User: The target is a DUF1877 domain-containing protein from Streptomycetaceae.

Target sequence: MSVIGSYLRLAPAEIARVLAEPGWVAGFKAEQAALERGRGPSELRFHDTEKAWAGLAHLYARRGLPVEVVEGGEPLPEEDDWGYGPPSLLAPEQVADAARRLAAVPFAELVDGLDPTVLAAAEVYPVRMWDDPFAFEYLAAHHADLLRYLERAARYRHGLLVWYS

Starting minibinder: SAEDEEARRKIAILLERISALAERKEREGTGDVYLIPPQAIGDRYTLSFLFIDRDREDPSIQRVRVIRAEGPPLPDLLATLIKILFILLP

Here is the predicted structure of the unmutated complex.
């Protein structure tokens, strides 16, 4: 059983609609999923970090970086059927700030002096990942892809829906 | 170079581990993984997986993924294989 960190970027007009009209966001997500198939790489709206979200949250917290890009922001509590809890919303300003702050810290610095056994001792999900010799390269790969996604979202002045599925 | 040799060594290890996990998932009926054989043209690689994951909390829901890797550079291929490995790990 896996818990996947999931994302959908959206424009300010779409955010306004999410906030003004309870329940609209589920239809929006379904519509965007149908459209994703015809999009090129730079146009994709969805992203996921797979099982990396908890490990990245641990690394970001160590450096005072914005954990909400992996843990979520303001929840939409009336929403269900998103998997593990409701989606949350990050404003475009939060996304732009997170992209800048994450870009300023090389991944090597995030893990400097850290052994994967520290994450195991802290019981970071997935509990058995930290025994694998590729665990930190896995985090590095997802961190790099997440940063690229955040930078793209920032360029479009998009916010994010964040959830676990 | 020494860095390229290390990347190629890791790639070989990852391909063996991915293959073994895919076979286990198929035998156990917990997923299907279809590896399109790697195509090497010069120093470039093309690698694709079709993954069907039946091992979700709600067994009526399946997740279908297509994951593609293509090189060079070797670091991008390595990163993609590592992500595929962890999709397959329990």
């Amino acid at each position: 059983m896996s818990v996947i960190g999931s994302y959908l970027r959206l424009a300010p007009a779409e955010i306004a609609r999410v906030l003004a009209e309870p329940g609209w966001v589920a239809g929006f997500k379904a519509e965007q999923a149908a459209l994703e198939r015809g999009r090129g790489p730079s146009e994709l709206r969805f992203h996921d970090t797979e099982k990396a979200w908890a490990g990245l949250a641990h690394l970001y917290a160590r450096r005072g970086l914005p954990v909400e890009v992996v843990e979520g922001g303001e929840p939409l509590p009336e929403e269900d059927d998103w998997g593990y809890g409701p989606p949350s919303l990050l404003a475009p300003e939060q996304v732009a700030d997170a992209a800048r702050r994450l870009a300023a810290v090389p991944f090597a610095e995030l893990v400097d002096g850290l052994d994967p056994t520290v994450l195991a001792a802290a019981e970071v999900y997935p509990v058995r990942m930290w025994d694998d010799p590729f665990a930190f390269e896995y985090l590095a790969a997802h961190h790099a892809d997440l940063l690229r996604y955040l930078e793209r979202a920032a360029r479009y002045r998009h916010g994010l829906l964040v959830w676990y599925s | 170079s020494a860095e390229d040799e290390e990347a190629r060594r890791k790639i070989a290890i990852l391909l063996e581990r991915i293959s073994a996990l895919a076979e286990r998932k198929e035998r156990e009926g917990t997923g299907d993984v279809y590896l399109i054989p790697p195509q090497a043209i010069g120093d470039r690689y093309t690698l694709s997986f079709l993954f069907i994951d039946r091992d979700r909390e709600d067994p009526s829901i399946q997740r279908v993924r297509v994951i593609r890797a293509e090189g060079p550079p070797l670091p991008d291929l390595l990163a993609t294989l590592i992500k595929i490995l962890f999709i397959l790990l329990p």

Every structure and binding outcome here is predicted by modeling, not measured. How does the mutation D53E fare?

Advisor: Binder Asp53, in strand 3, has no lasting contact with the target. The candidate comes out level in the prediction. The longer Glu53 finds no partner either, and the starting sequence remains the working design.

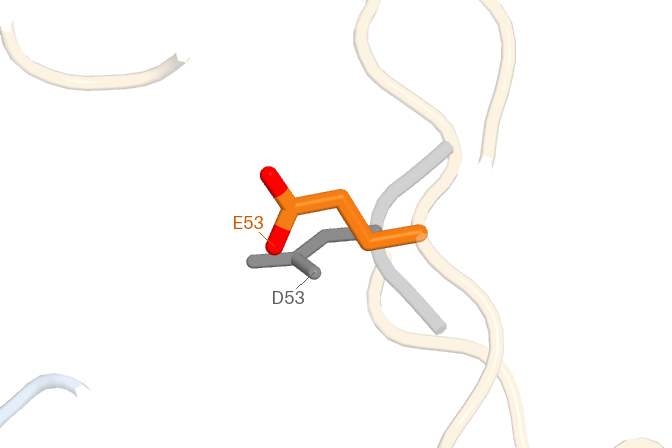
D53E, with the old side chain gray and the new one orange; target residues, otherwise blue, are too distant to appear. The close-ups each come from a single predicted structure, whose polar contacts are dashed; the text goes by what most predictions agree on, which may be fewer bonds.

User: What about L14Y?

Advisor: Binder Leu14, in helix 1, rests against target Phe134. This candidate falls far behind in the prediction and is dropped. The model cannot place it reliably, so its contacts are unknown. A bulkier, hydroxyl-bearing ring may not fit beside Phe134.

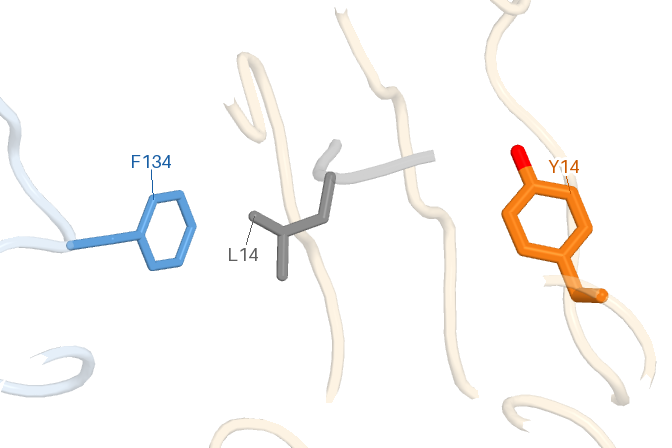
L14Y overlaid on the earlier pose, beside target Phe134.

User: And L14A/I82R?

Advisor: Binder Leu14 touches target Phe134, while Ile82, in binder helix 2, meets target Phe134, Glu137 and Tyr138. By the model, the pair is far less likely to bind, and it is discarded. No dependable pose emerges. Shrinking one hydrophobic side chain and charging the other probably spoils the packing around Phe134, though their effects cannot be separated.

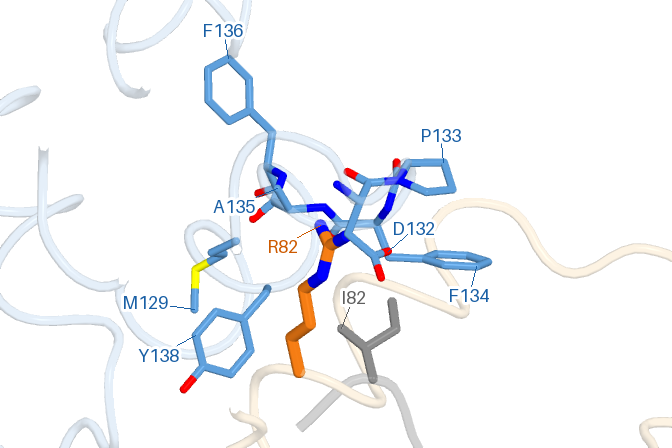
I82R overlaid on the earlier pose, with target residues including Phe134 and Tyr138.

User: What does L89Q do?

Advisor: Binder Leu89, in the C-terminal loop, only grazes target Asp132. The candidate comes out far ahead in the prediction and becomes the working design. Gln89 hydrogen-bonds to Asp132 and makes a backbone hydrogen bond to target Lys51. Elsewhere, binder Arg63 now lies against target Met1 and bonds to the backbones of target Ser2 and Ser165. The gain may reflect this broader settling of the interface more than the glutamine itself.

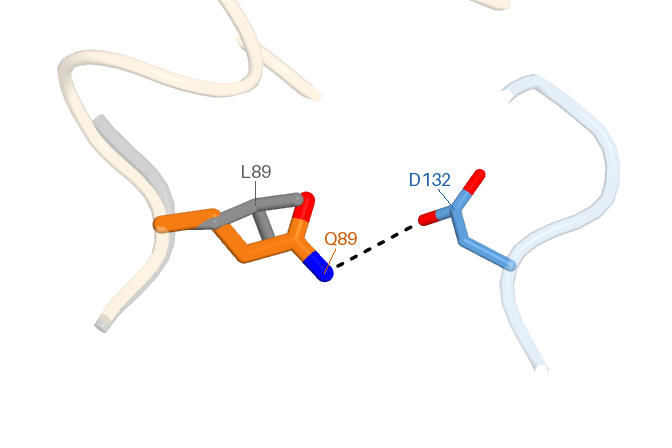
L89Q beside target Asp132.

User: How about D55F/Q89K?

Advisor: Binder loop residue Asp55 touches target Met1, and Gln89 bonds to target Lys51 and Asp132. The prediction puts this candidate far behind, so the working design stands. Lys89 forms a salt bridge with Asp132 but lacks the Lys51 bond, and Phe55 has no stable partner. Binder Arg63 also loses target Met1, Ser2 and Ile4. Loosening at the target's N-terminus is a plausible cause, but the pair alone cannot show which mutation is responsible.

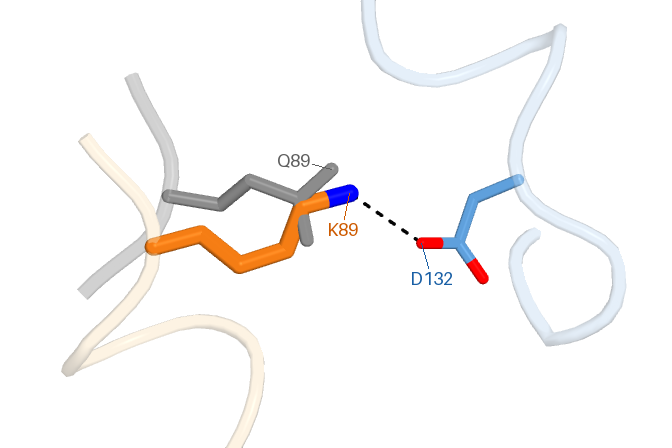
Q89K, from D55F/Q89K, beside target Asp132.

User: And D55F alone?

Advisor: Binder Asp55 again starts against target Met1. This mutation by itself makes binding far less likely, by the model, and is rejected. Phe55 touches target Ala33 instead, and binder Lys10 gains packing against target Glu137, but binder Arg63 again loses the same partners. The large ring seems to shift the binder off the target's N-terminus, which could also explain the previous result.

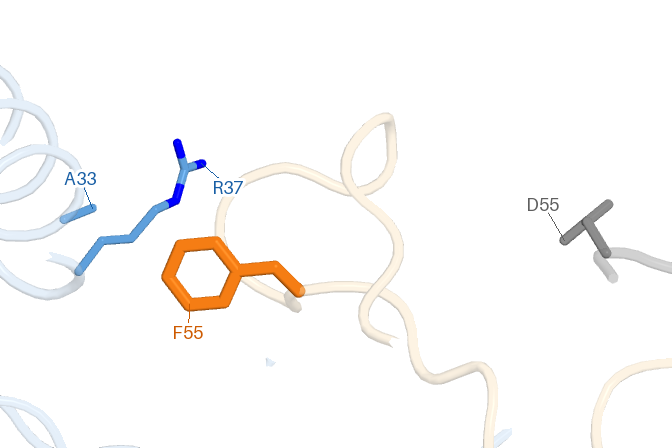
D55F near target Ala33 and Arg37, with the old binder overlaid on the new pose.

User: What happens with P72V/Q89K?

Advisor: Binder Pro72, in strand 4, has no regular target partner, while Gln89 bonds to target Lys51 and Asp132. This pair comes out ahead in the prediction, and both mutations enter the working design. Val72 stays out of steady contact. Lys89 keeps the backbone bond to Lys51, lies against target Met129 and forms a salt bridge with Asp132. Those contacts might help, or valine might suit a strand better than proline, which lacks a backbone NH. Neither mutation can be credited alone.

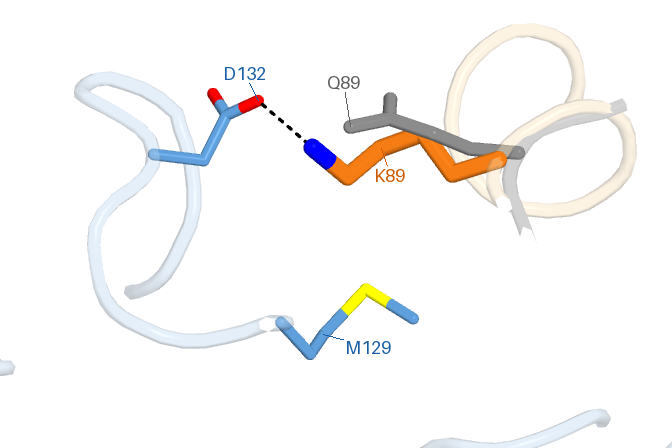
Q89K, from P72V/Q89K, with target Met129 and Asp132.

User: What about R63H/I87K?

Advisor: Binder Arg63, in strand 4, touches target Met1 and Ile4 and bonds to the backbones of target Ser2 and Ser165. Binder Ile87, in helix 2, leans on target Glu50. The candidate is less likely to bind, by the model, and is set aside. His63 holds no lasting contact, and binder Asp53 and Asp55 lose Met1. Lys87 gains a salt bridge to Glu50 while binder Arg65 loses its own. Histidine may be too short, and lysine may merely displace an existing charge pair, but neither effect is isolated.

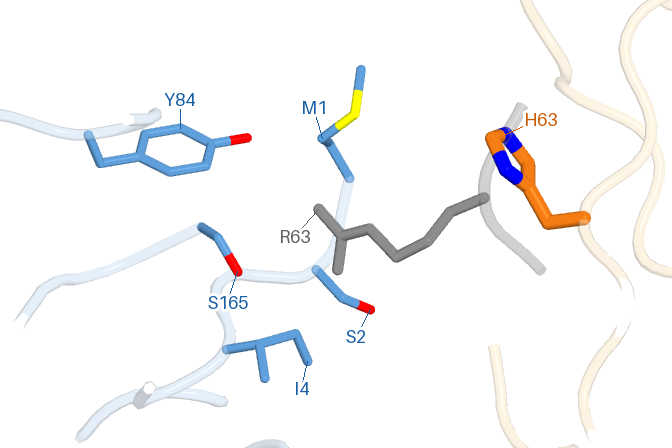
R63H with target Met1, Ser2, Ile4, Tyr84 and Ser165.

User: How does K83E compare?

Advisor: Binder Lys83, in helix 2, lies against target Ala141 and His142 and pairs with target Asp145. The prediction is essentially unchanged, and lysine stays. Glu83 hydrogen-bonds to His142 but sits near the like charge of target Glu50, while binder Ile87 gains a backbone bond to target Lys51. Gains and losses may cancel.

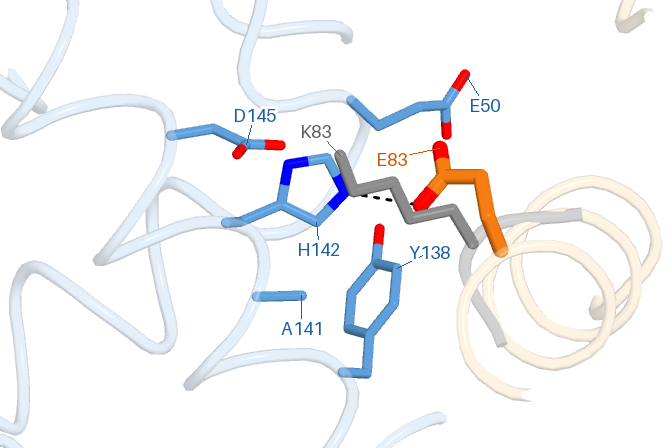
K83E with target Glu50, Tyr138, Ala141, His142 and Asp145.

User: And P73S?

Advisor: Binder Pro73 sits in a loop without a consistent target contact. The candidate ties in the prediction and is not kept. Ser73 also has no partner, which probably explains the tie.

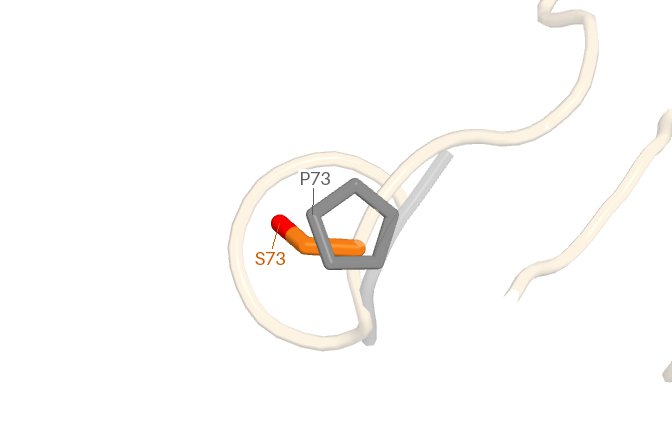
P73S, with no target residue near enough to draw.

User: What does F86W do?

Advisor: Binder Phe86, in helix 2, nestles among target Met129, Asp132, Phe134, Ala135 and Tyr138, with a backbone bond to target Lys51. By the model, binding is about as likely as before, so phenylalanine remains. Trp86 keeps these contacts and adds target Trp130. However, binder Arg63 loses target Ile4, and binder Arg65 nears the positive Lys51, perhaps offsetting any benefit.

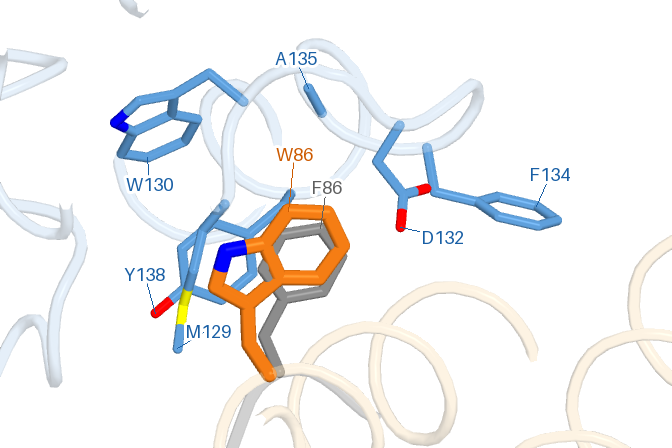
F86W among target Met129, Trp130, Asp132, Phe134, Ala135 and Tyr138.

User: How about A2E?

Advisor: Binder Ala2, in helix 1, makes no sustained target contact. The prediction hardly moves, and the working design is unchanged. Glu2 likewise stays clear, so its charge presumably has little to act on.

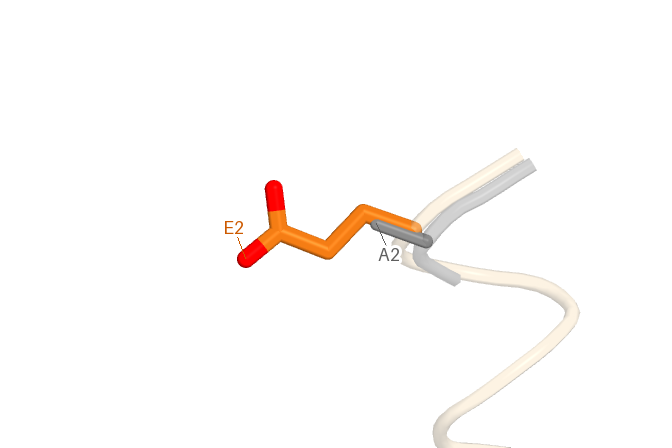
A2E, with no target residue within drawing range.

User: And K89R?

Advisor: Binder Lys89 contacts target Lys51, Met129 and Asp132. Arginine draws level in the prediction and is not adopted. It keeps Met129, forms salt bridges with target Asp131 and Asp132, and bonds to the backbone of target Arg128, while the Lys51 bond disappears. Extra charge pairing on this loop appears to bring no net benefit.

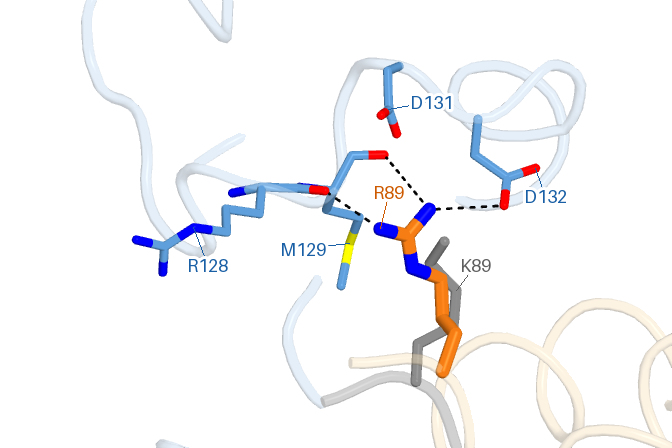
K89R with target Arg128, Met129, Asp131 and Asp132.

User: What happens with I61F/F86G?

Advisor: Binder loop residue Ile61 brushes target Met1, and Phe86 fills the patch around target Met129, Phe134 and Tyr138. The candidate comes out about even in the prediction, and neither mutation is kept. Phe61 still only brushes Met1, while Gly86 retains just the backbone bond to target Lys51. Binder Ile87 gains a backbone bond to Lys51 too, and binder Pro90 meets target Arg128. These may compensate, but the contacts do not fully explain why losing the ring is tolerated.

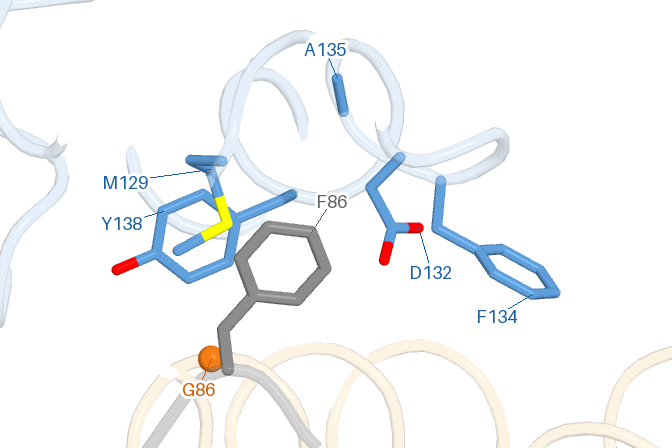
F86G with target Met129, Asp132, Phe134, Ala135 and Tyr138.

User: What about K83N?

Advisor: Binder Lys83 touches target Ala141 and His142 and forms a salt bridge with target Asp145. The model finds binding about equally likely, so lysine is retained. Asn83 hydrogen-bonds to His142, binder Ile87 gains a backbone bond to target Lys51, and binder Asp55 loses its packing against target Met1. With positive, negative and neutral residues faring alike, the Asp145 salt bridge looks dispensable.

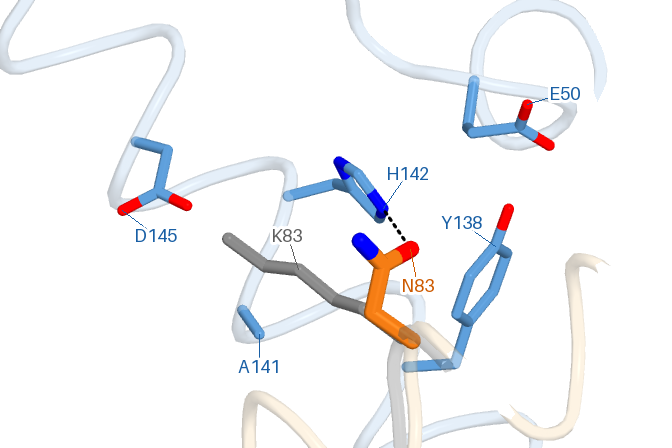
K83N with target Glu50, Tyr138, Ala141, His142 and Asp145.

User: How does K89L fare?

Advisor: Binder Lys89 bonds to target Lys51, rests on target Met129 and pairs with target Asp132. The candidate is neither ahead nor behind in the prediction, and the working design stands. Leu89 only skims Lys51 and Asp132, so the salt bridge seems unnecessary here. Local contacts do not explain why replacing leucine mattered so much earlier. Binder Val72, or the Arg63 contacts now in place, may make the difference.

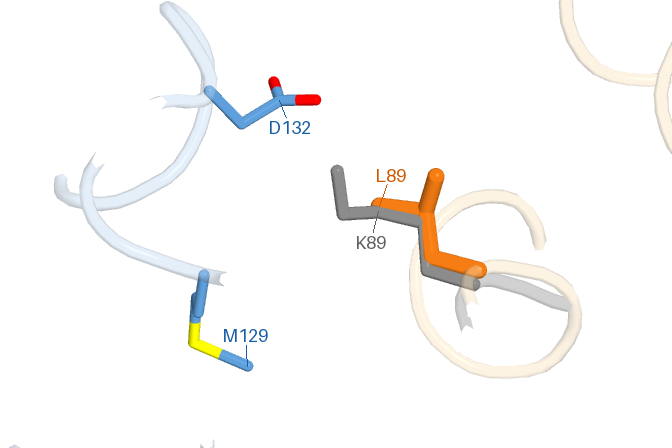
K89L with target Met129 and Asp132.

User: Which design is best overall, and what does this target want?

Advisor: The best carries P72V/L89K, reached through L89Q, and comes out far ahead of the start in the prediction, with a confidently modeled interface.

Final sequence: SAEDEEARRKIAILLERISALAERKEREGTGDVYLIPPQAIGDRYTLSFLFIDRDREDPSIQRVRVIRAEGVPLPDLLATLIKILFILKP

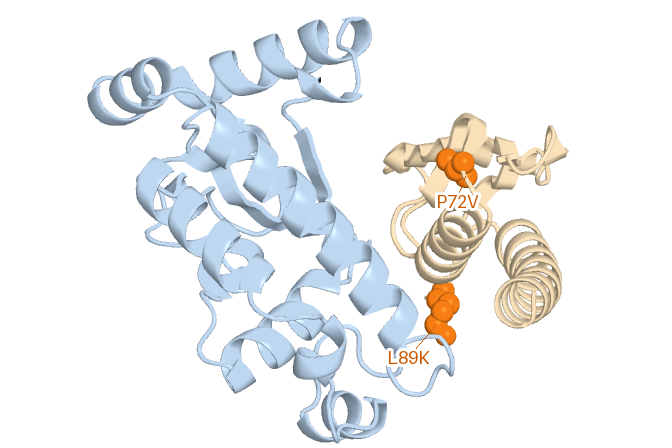
The final complex, with the target pale blue, the binder pale orange and the side chains changed by P72V/L89K as orange spheres.

The predictions favor aliphatic side chains, binder Leu14 and Ile82, against target Phe134. Around them, binder Lys10 and Arg17 pair with target Glu137 and Asp132, although neither was varied. The predictions also favor a hold on the target's N-terminus, with a small polar Asp55 beside target Met1 and a long Arg63 donating hydrogen bonds to the target backbone. Binder Arg65 and Ile87 meet target Glu50.

Other binder positions are more permissive. Position 83 accepts either charge or asparagine, 86 accepts tryptophan or, alongside I61F, glycine, and 89 accepts lysine, arginine or leucine in the final design. The predictions argue against aromatic replacements like L14Y and D55F, and against the pairs L14A/I82R and R63H/I87K. They favor preserving the Phe134 packing and the N-terminal contacts over adding salt bridges.